# Reading the STAS Domain Interface: A Nanobody Design Review

## The target and its site

The target was a STAS domain-containing protein from *Aquabacterium* sp.; the chain used may be one domain of a longer protein. STAS domains are a widespread family named after sulfate transporters and anti-sigma factor antagonists. The binder was a nanobody of 121 residues, and both chains are numbered sequentially as shown, not by an antibody scheme.

Target sequence: MTSDYALPAELTIYTIGEVHAQCLNWMKQDQAEHIRLRINAGEVTEVDAAGIQLLLSLSKSLLADHRELQLLSPSTALAAACSALGVDSLLGSPERKGAAQ

Starting nanobody: QVQLVESGGGLVQAGGSLRLSCAASGFTYRILATWWYRQAPGKEREWVAAINRSGSKTWYADSVKGRFTISRDNAKNTVYLQMNSLKPEDTAVYYCNVAYLVSGPGFGQYWGQGTQVTVSA

Predicted complex (target, then binder):
Amino acid sequence: MTSDYALPAELTIYTIGEVHAQCLNWMKQDQAEHIRLRINAGEVTEVDAAGIQLLLSLSKSLLADHRELQLLSPSTALAAACSALGVDSLLGSPERKGAAQ
Amino acid sequence: QVQLVESGGGLVQAGGSLRLSCAASGFTYRILATWWYRQAPGKEREWVAAINRSGSKTWYADSVKGRFTISRDNAKNTVYLQMNSLKPEDTAVYYCNVAYLVSGPGFGQYWGQGTQVTVSA
């Protein structure tokens, strides 16, 4: 619980490779023991479309294993970016009971 | 050749106004969303505003709500940031960033080079 992975402040084309590796390591630590992969998103202050694409790709990979991505406390910057691109589904209901996506 | 050019920056007295432009050219695919960011000296880059493809929805950081307005003219492939009631803390280089549709999966992105805004007391 206290060790949930947190996305860094910068989620952009310049950080995507490092963040992707961190997310893969987080998935390995979880060992598919949970349906929802929890990732803290409250610290994200800078995001571009490459960052959003990483999150979409991660979500798709999890769905293939009948799992889902759960972004916790998404920052205002991240939420606005997702909404502007029409991918609000990434924001889901991270603090509440799961809703149909 | 893809280009994203910010303009409209300059020196202005506190309380004044500026309108920034973010003009896109050379994109063969449709631009989906545009963001404005800013970076003050010695600070991290900070999100300011966003607008969706049609311009029907906009989002603002709390620090600029009520003072800044983002808009777009799709015929000119240009996004604007109207900045009113400017304060010294608005002094920064302002950057635009776009997401655009590509022929494969995912989105393309492109960052502009920035335009300087300086607000004197």

The site combined two helical stretches with nearby loops. One stretch, from T76 to L85, was rich in alanine and offered a shallow, greasy surface. The other ran from A49 to L56. Beside them lay a loop carrying two acids, E46 and D48.

The starting nanobody met the acidic loop mainly through its framework. Binder R45 formed a salt bridge with target E46, binder Y37 hydrogen-bonded to the backbone of V47, and binder W111 hydrogen-bonded to D48. Binder W47 covered T76, A77 and A80, while the CDRs covered the rest of the helices.

Every structure and every binding outcome below was calculated; none was measured in a laboratory. The starting nanobody served as the first lead.

## CDR2 over the alanine-rich helix

The first mutant carried I51V and N52Y, neighbouring substitutions in CDR2. I51 only grazed target A84, whereas N52 rested against it. On the binder, I51V with N52Y gave predicted binding far down on the current lead, which was kept. The model found no pose it could trust. Tyrosine is much larger than asparagine and may have crowded the small A84, but the pair was never separated.

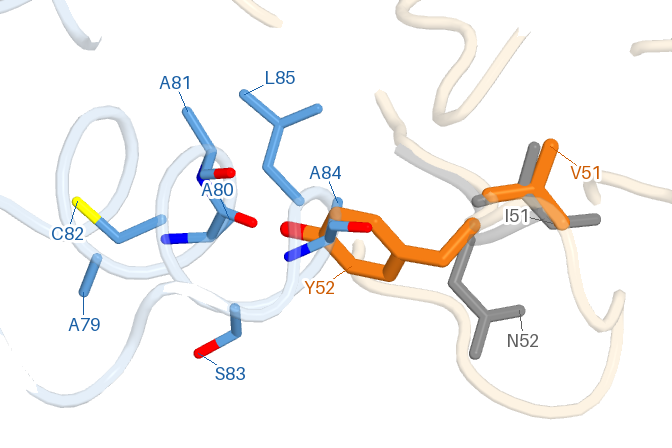
I51V and N52Y laid onto the earlier design's pose, near target residues A80, S83, A84 and L85; the old side chains are gray, the new ones orange and the target's residues blue. The close-ups each come from a single predicted structure, whose polar contacts are dashed; some don't hold up in repeat predictions, and the text doesn't count them.

## W35 and its CDR3 neighbours

The next mutant changed only W35, a CDR1 residue lying against target A81 and L85, with W35Y. In this variant, recognition of the target was predicted to be much poorer than in the current lead, so W35 stayed. The complex no longer settled into a dependable arrangement. Tyrosine is aromatic too, but smaller and more polar, and it probably filled this greasy spot less well.

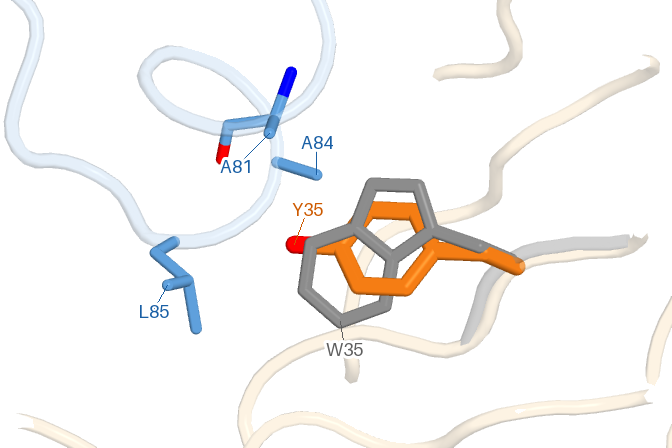
W35Y laid onto the earlier design's pose, with target residues A81, A84 and L85.

Attention then moved to CDR3, with A99I and G106V together. A99 sat against target L85, and G106 lightly touched Q53. The predicted binding outcome, with the current lead as the point of comparison, was a loss, though not among the severest, and neither substitution was kept. I99 reached A49 as well as L85, and W35 gained contact with A84 and a hydrogen bond to the backbone of V47. Against that, A33 lost L85, Q109 lost I13, and W111 lost its hydrogen bond to D48. The bulkier side chains may have shifted the loop, trading polar anchoring for greasy contact.

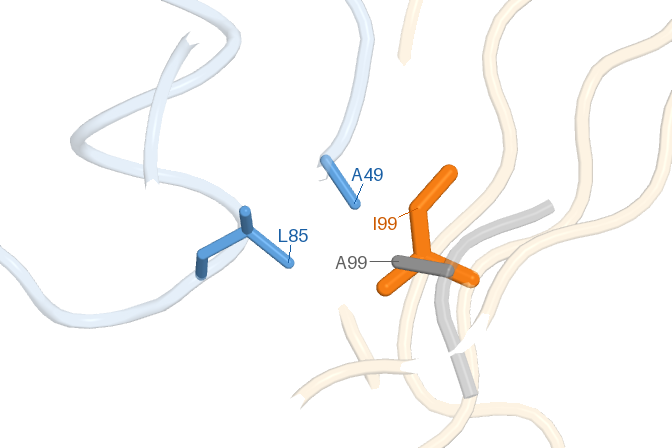
A99I in CDR3, with target residues A49 and L85.

W35Y returned in another mutant, this time with G108N. W35 still covered A81 and L85, and G108 made slight contact with A49. Given W35Y and G108N, the model would expect strongly diminished binding, and the lead was unchanged. Again no reliable pose emerged. Because W35Y alone had fared just as badly, this mutant said little about G108N.

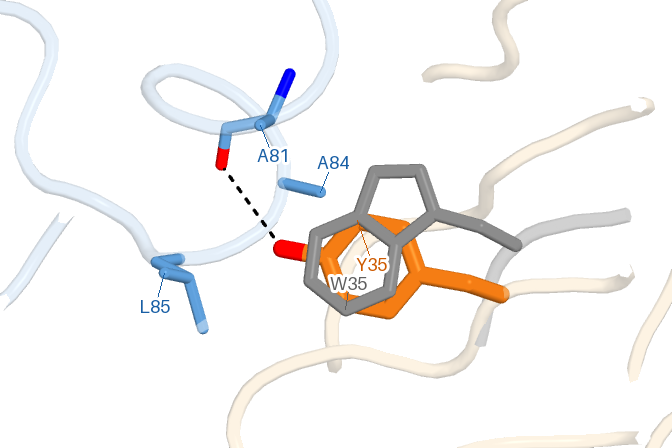
W35Y in the mutant that also carried G108N, with target residues A81, A84 and L85.

W35S and A99F were then paired, shrinking one neighbour and enlarging the other. The old residues shared L85, with W35 also touching A81. On the binder, this swap put predicted binding far below the current lead, and it was dropped. The pose could not be resolved with confidence. Serine is small and polar, so it probably left the greasy surface poorly covered; any contribution from F99 cannot be told apart.

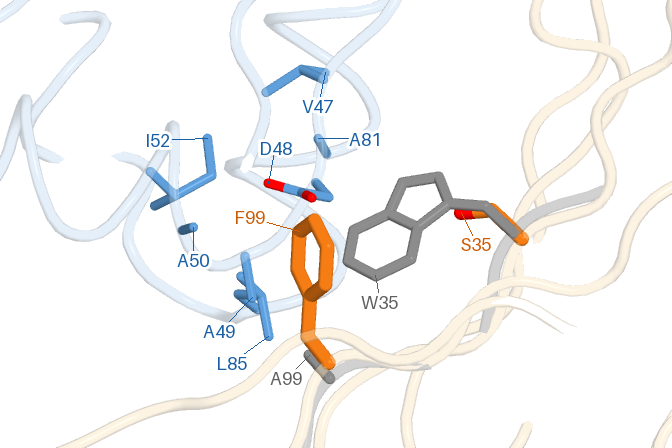
W35S and A99F laid onto the earlier design's pose, with target residues A49, I52, A81 and L85 among those drawn.

## Position 109 beside the acidic loop

Q109, in CDR3, lay against target I13 and D48. The next mutant carried the single substitution Q109E. In the Q109E variant, recognition of the target was predicted to be far poorer than in the current lead, and Q109 was retained. The model lost its grip on the pose. A negative charge placed near D48 would be expected to repel it.

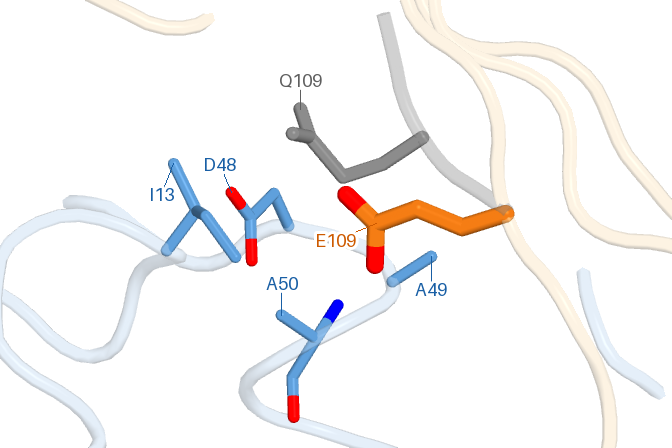
Q109E in CDR3, with target residues I13, D48, A49 and A50.

Q109E was tried again with R30E in CDR1. R30 had no lasting contact with the target, while Q109 still touched I13 and D48. The predicted outcome for R30E with Q109E, measured against the current lead, was a heavy loss, and the lead stood. No trustworthy complex formed. Q109E alone had already done as much damage, so the role of R30E remained unclear.

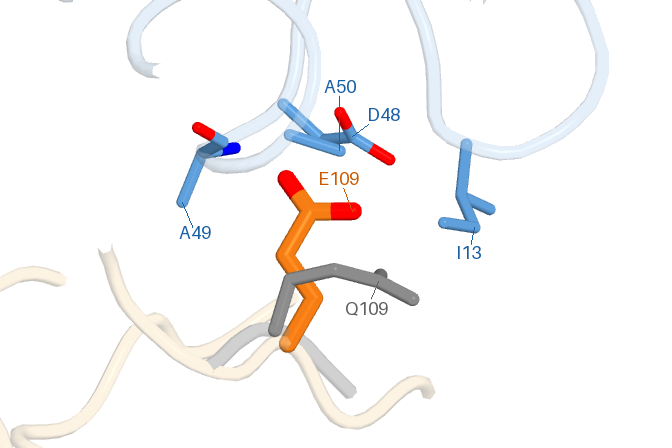
Q109E, from the mutant that also carried R30E, laid onto the earlier design's pose with target residues I13, D48, A49 and A50.

The same position then received threonine, Q109T, replacing the glutamine that touched I13 and D48. Given Q109T, the model would expect improved binding, and this mutant became the current lead. T109 kept both contacts and added A49. A small, uncharged side chain with both polar and greasy character plausibly suited a spot between an acid and an alanine.

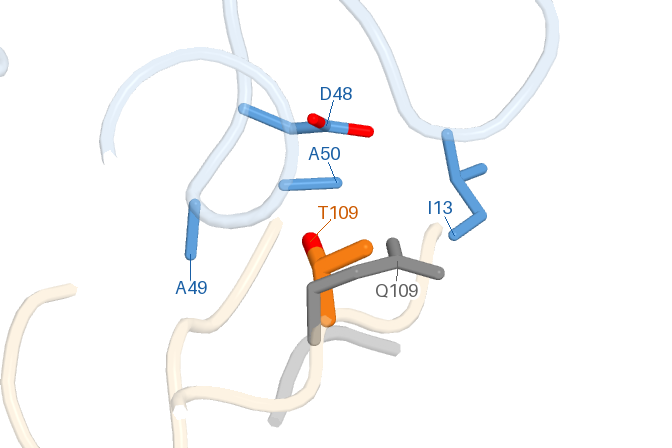
Q109T in CDR3, with target residues I13, D48, A49 and A50.

## CDR2 and CDR1 along the second helix

With T109 in place, N52K tested the CDR2 residue resting on target A84. On the binder, N52K left predicted binding about level with the current lead, so N52 was kept. K52 still covered A84, although A33 lost its contact with L85. Lysine's long, flexible chain may have let it stay on A84 without crowding.

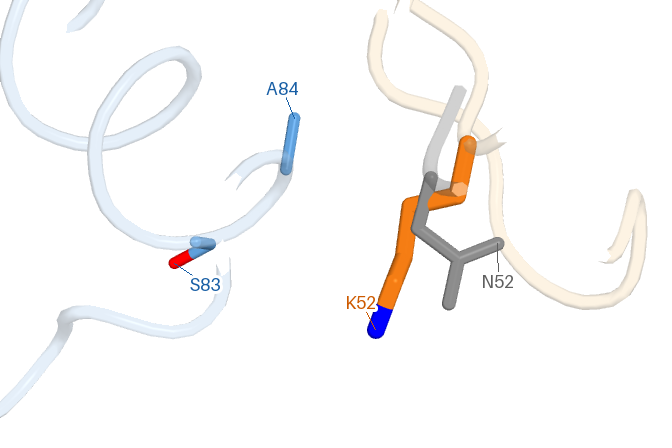
N52K in CDR2, with target residues S83 and A84.

Next came N52V with W59L, both in CDR2. N52 touched A84, and W59 spread over A80, S83 and A84. In this variant, recognition of the target was predicted to be far poorer than in the current lead, and both old residues stayed. The model could not place the complex with confidence. Leucine lacks tryptophan's broad aromatic surface, which may have mattered, but N52V could also have contributed.

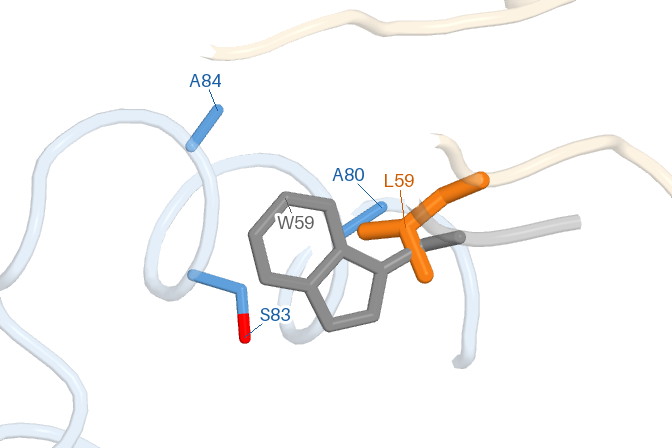
W59L in CDR2, with target residues A80, S83 and A84.

A33F and I51F put two large rings where CDR1 and CDR2 approach the helix. A33 had touched A84 and L85, while I51 only brushed A84. The predicted outcome, set against the current lead, was a severe loss, and the pair was discarded. No dependable pose survived. Phenylalanine is far bulkier than alanine, so crowding is a reasonable suspicion, though the two changes were not separated.

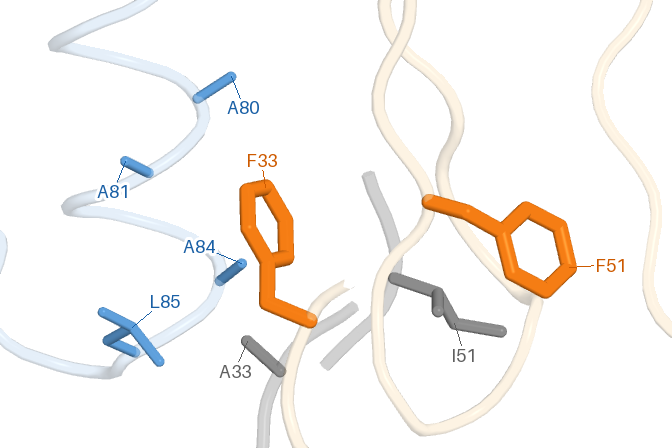
A33F and I51F, with target residues A80, A81, A84 and L85.

A gentler pair followed: A33V in CDR1 and A50G in CDR2. A33 again lay on A84 and L85, and A50 made marginal contact with A84. Given A33V and A50G, the model would expect sharply diminished binding, and the lead did not change. V33 kept A84 but lost L85, G50 had no steady contact, and W35 also let go of L85. The loss of greasy contact around L85 fits this result, without showing which substitution caused it.

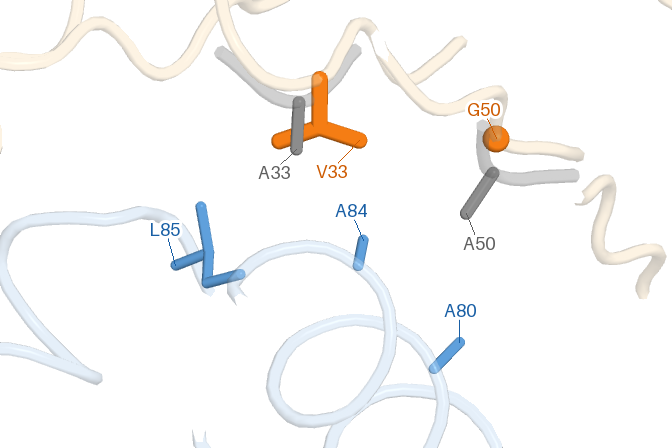
A33V and A50G, with target residues A80, A84 and L85.

The next mutant joined W59I in CDR2 to F107Q in CDR3. W59 covered A80, S83 and A84. F107 lay against A49, L56 and L85, and its backbone hydrogen-bonded to Q53. On the binder, W59I with F107Q sent predicted binding far down from the current lead, and both aromatics were kept. The pose became unreliable. Both changes removed an aromatic ring, and glutamine is also polar, so poorer greasy contact is likely; their shares are unknown.

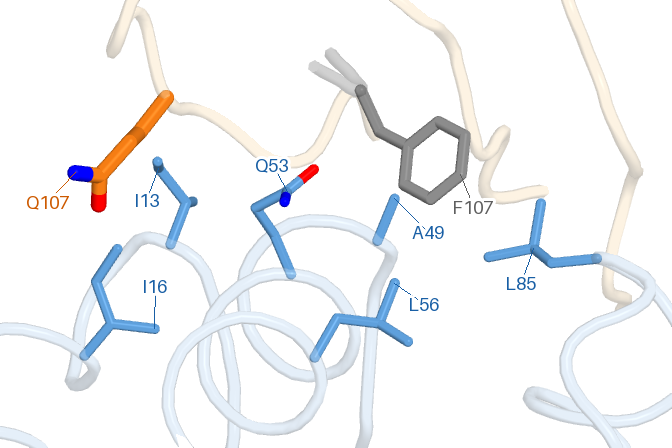
F107Q laid onto the earlier design's pose, with target residues A49, Q53, L56 and L85 among those drawn.

## CDR3 at the acidic loop

T109, now touching I13, D48 and A49, was replaced in T109D. In the T109D variant, recognition of the target was predicted to be far poorer than in the current lead, so threonine stayed. D109 still met D48 and A49, its side chain hydrogen-bonded to the backbone of A49, and N97 moved onto D48. The contact with I13 was gone. Like charges beside D48 probably outweighed the added hydrogen bond.

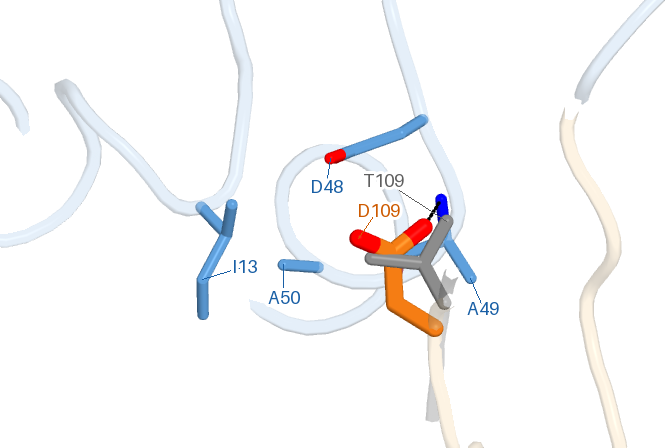
T109D in CDR3, with target residues I13, D48, A49 and A50.

N97H changed a nearby CDR3 residue that made only light contact with V47 and D48. The predicted binding outcome, compared with the current lead, was a large loss, and N97 was retained. No confident arrangement was found. Such slight contacts do not explain so large an effect; histidine's bulkier ring may simply have fitted poorly.

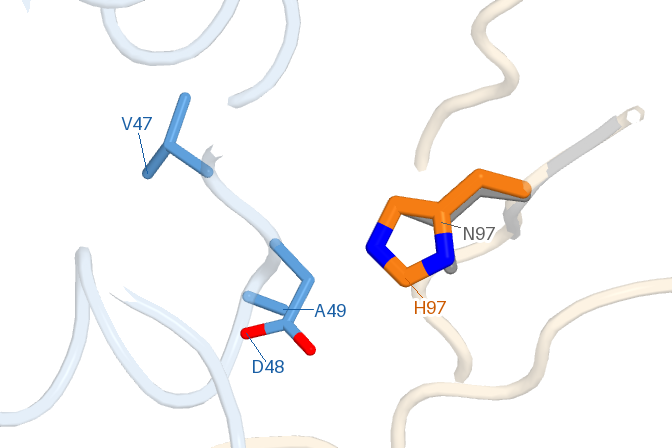
N97H laid onto the earlier design's pose, with target residues V47, D48 and A49.

## Greasy contacts from CDR2 to CDR3

A50V and W59F then changed CDR2 together. A50 made marginal contact with A84, while W59 covered A80, S83 and A84. Given A50V and W59F, the model would expect improved binding, and both were carried forward. V50 now lay on A80 and A84, and F59 kept A80 and S83, although A33 lost A84 and L85. A larger aliphatic residue beside a slimmer aromatic one may have matched the alanine surface better. The gain belongs to the pair.

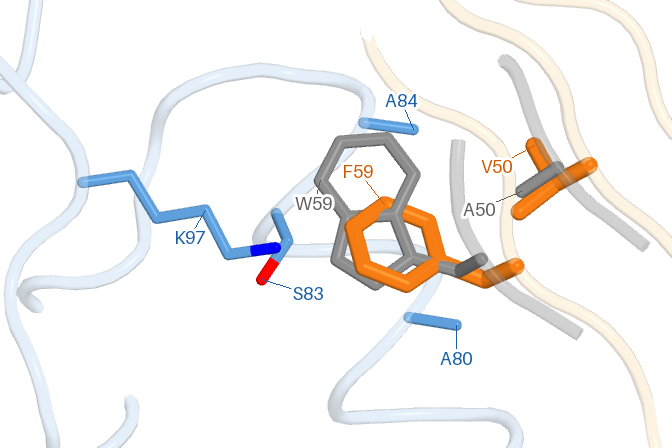
A50V and W59F in CDR2, with target residues A80, S83, A84 and K97.

L32H in CDR1 and F107W in CDR3 were also made together. L32 only skimmed A84 and L85, while F107 touched A49 and L85 and its backbone hydrogen-bonded to Q53. On the binder, L32H with F107W raised predicted binding over the current lead, and both were adopted. H32 settled against L85. W107 reached A49, I52, L56, L85 and V87, and A33 regained A84 and L85, though the Q53 hydrogen bond no longer appeared. Tryptophan's larger aromatic surface probably helped cover this greasy patch, but the two changes were not tested apart.

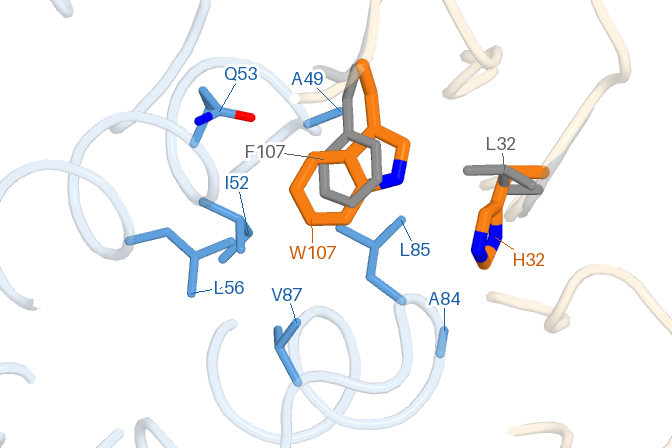
L32H and F107W, with target residues A49, I52, L56, L85 and V87 among those drawn.

## The resulting design

The last lead was the best overall. It combined L32H, A50V, W59F, F107W and Q109T, and its predicted binding was far better than that of the starting nanobody. The model was confident in its interface, but whether it binds in reality is unknown.

Final nanobody: QVQLVESGGGLVQAGGSLRLSCAASGFTYRIHATWWYRQAPGKEREWVAVINRSGSKTFYADSVKGRFTISRDNAKNTVYLQMNSLKPEDTAVYYCNVAYLVSGPGWGTYWGQGTQVTVSA

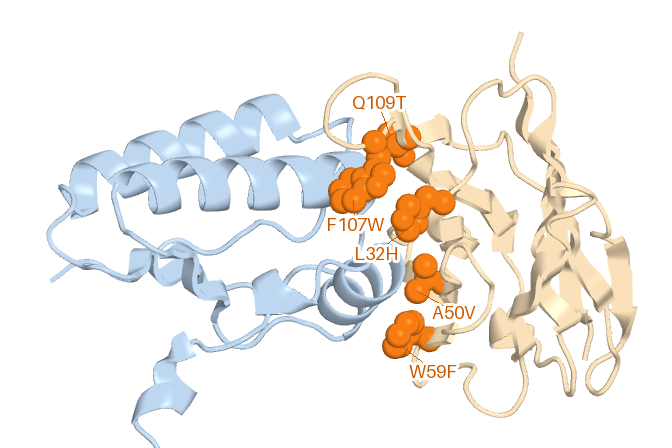
The whole final complex, with the target pale blue, the binder pale orange and the side chains that differ from the start shown as orange spheres.

## What this target wants from a binder

The predictions favored broad greasy cover over the helices and uncharged or positive side chains near the acids. W35 was the clearest requirement: tyrosine failed there alone, and every mutant that lost this tryptophan fared far worse. At 107, a large aromatic residue looked best, with tryptophan favored over phenylalanine only as part of a pair. At 59, an aromatic ring also seemed preferable, since phenylalanine appeared in a gain while leucine and isoleucine appeared in losses, all in paired mutants.

Close to A84, size needed care. The predictions favored alanine at 33 and valine at 50, though neither was tested alone. Position 52 tolerated lysine without benefit, while tyrosine and valine there came only in losing pairs. A99 was also best left small on this evidence, although both larger replacements had partners.

Beside D48, the advice is firmer. Threonine was favored at 109, and both acids tested there should be avoided. N97 was best left alone. R45, Y37 and W111 were never varied, but their polar contacts with the acidic loop lasted into the final design and seem sensible to preserve.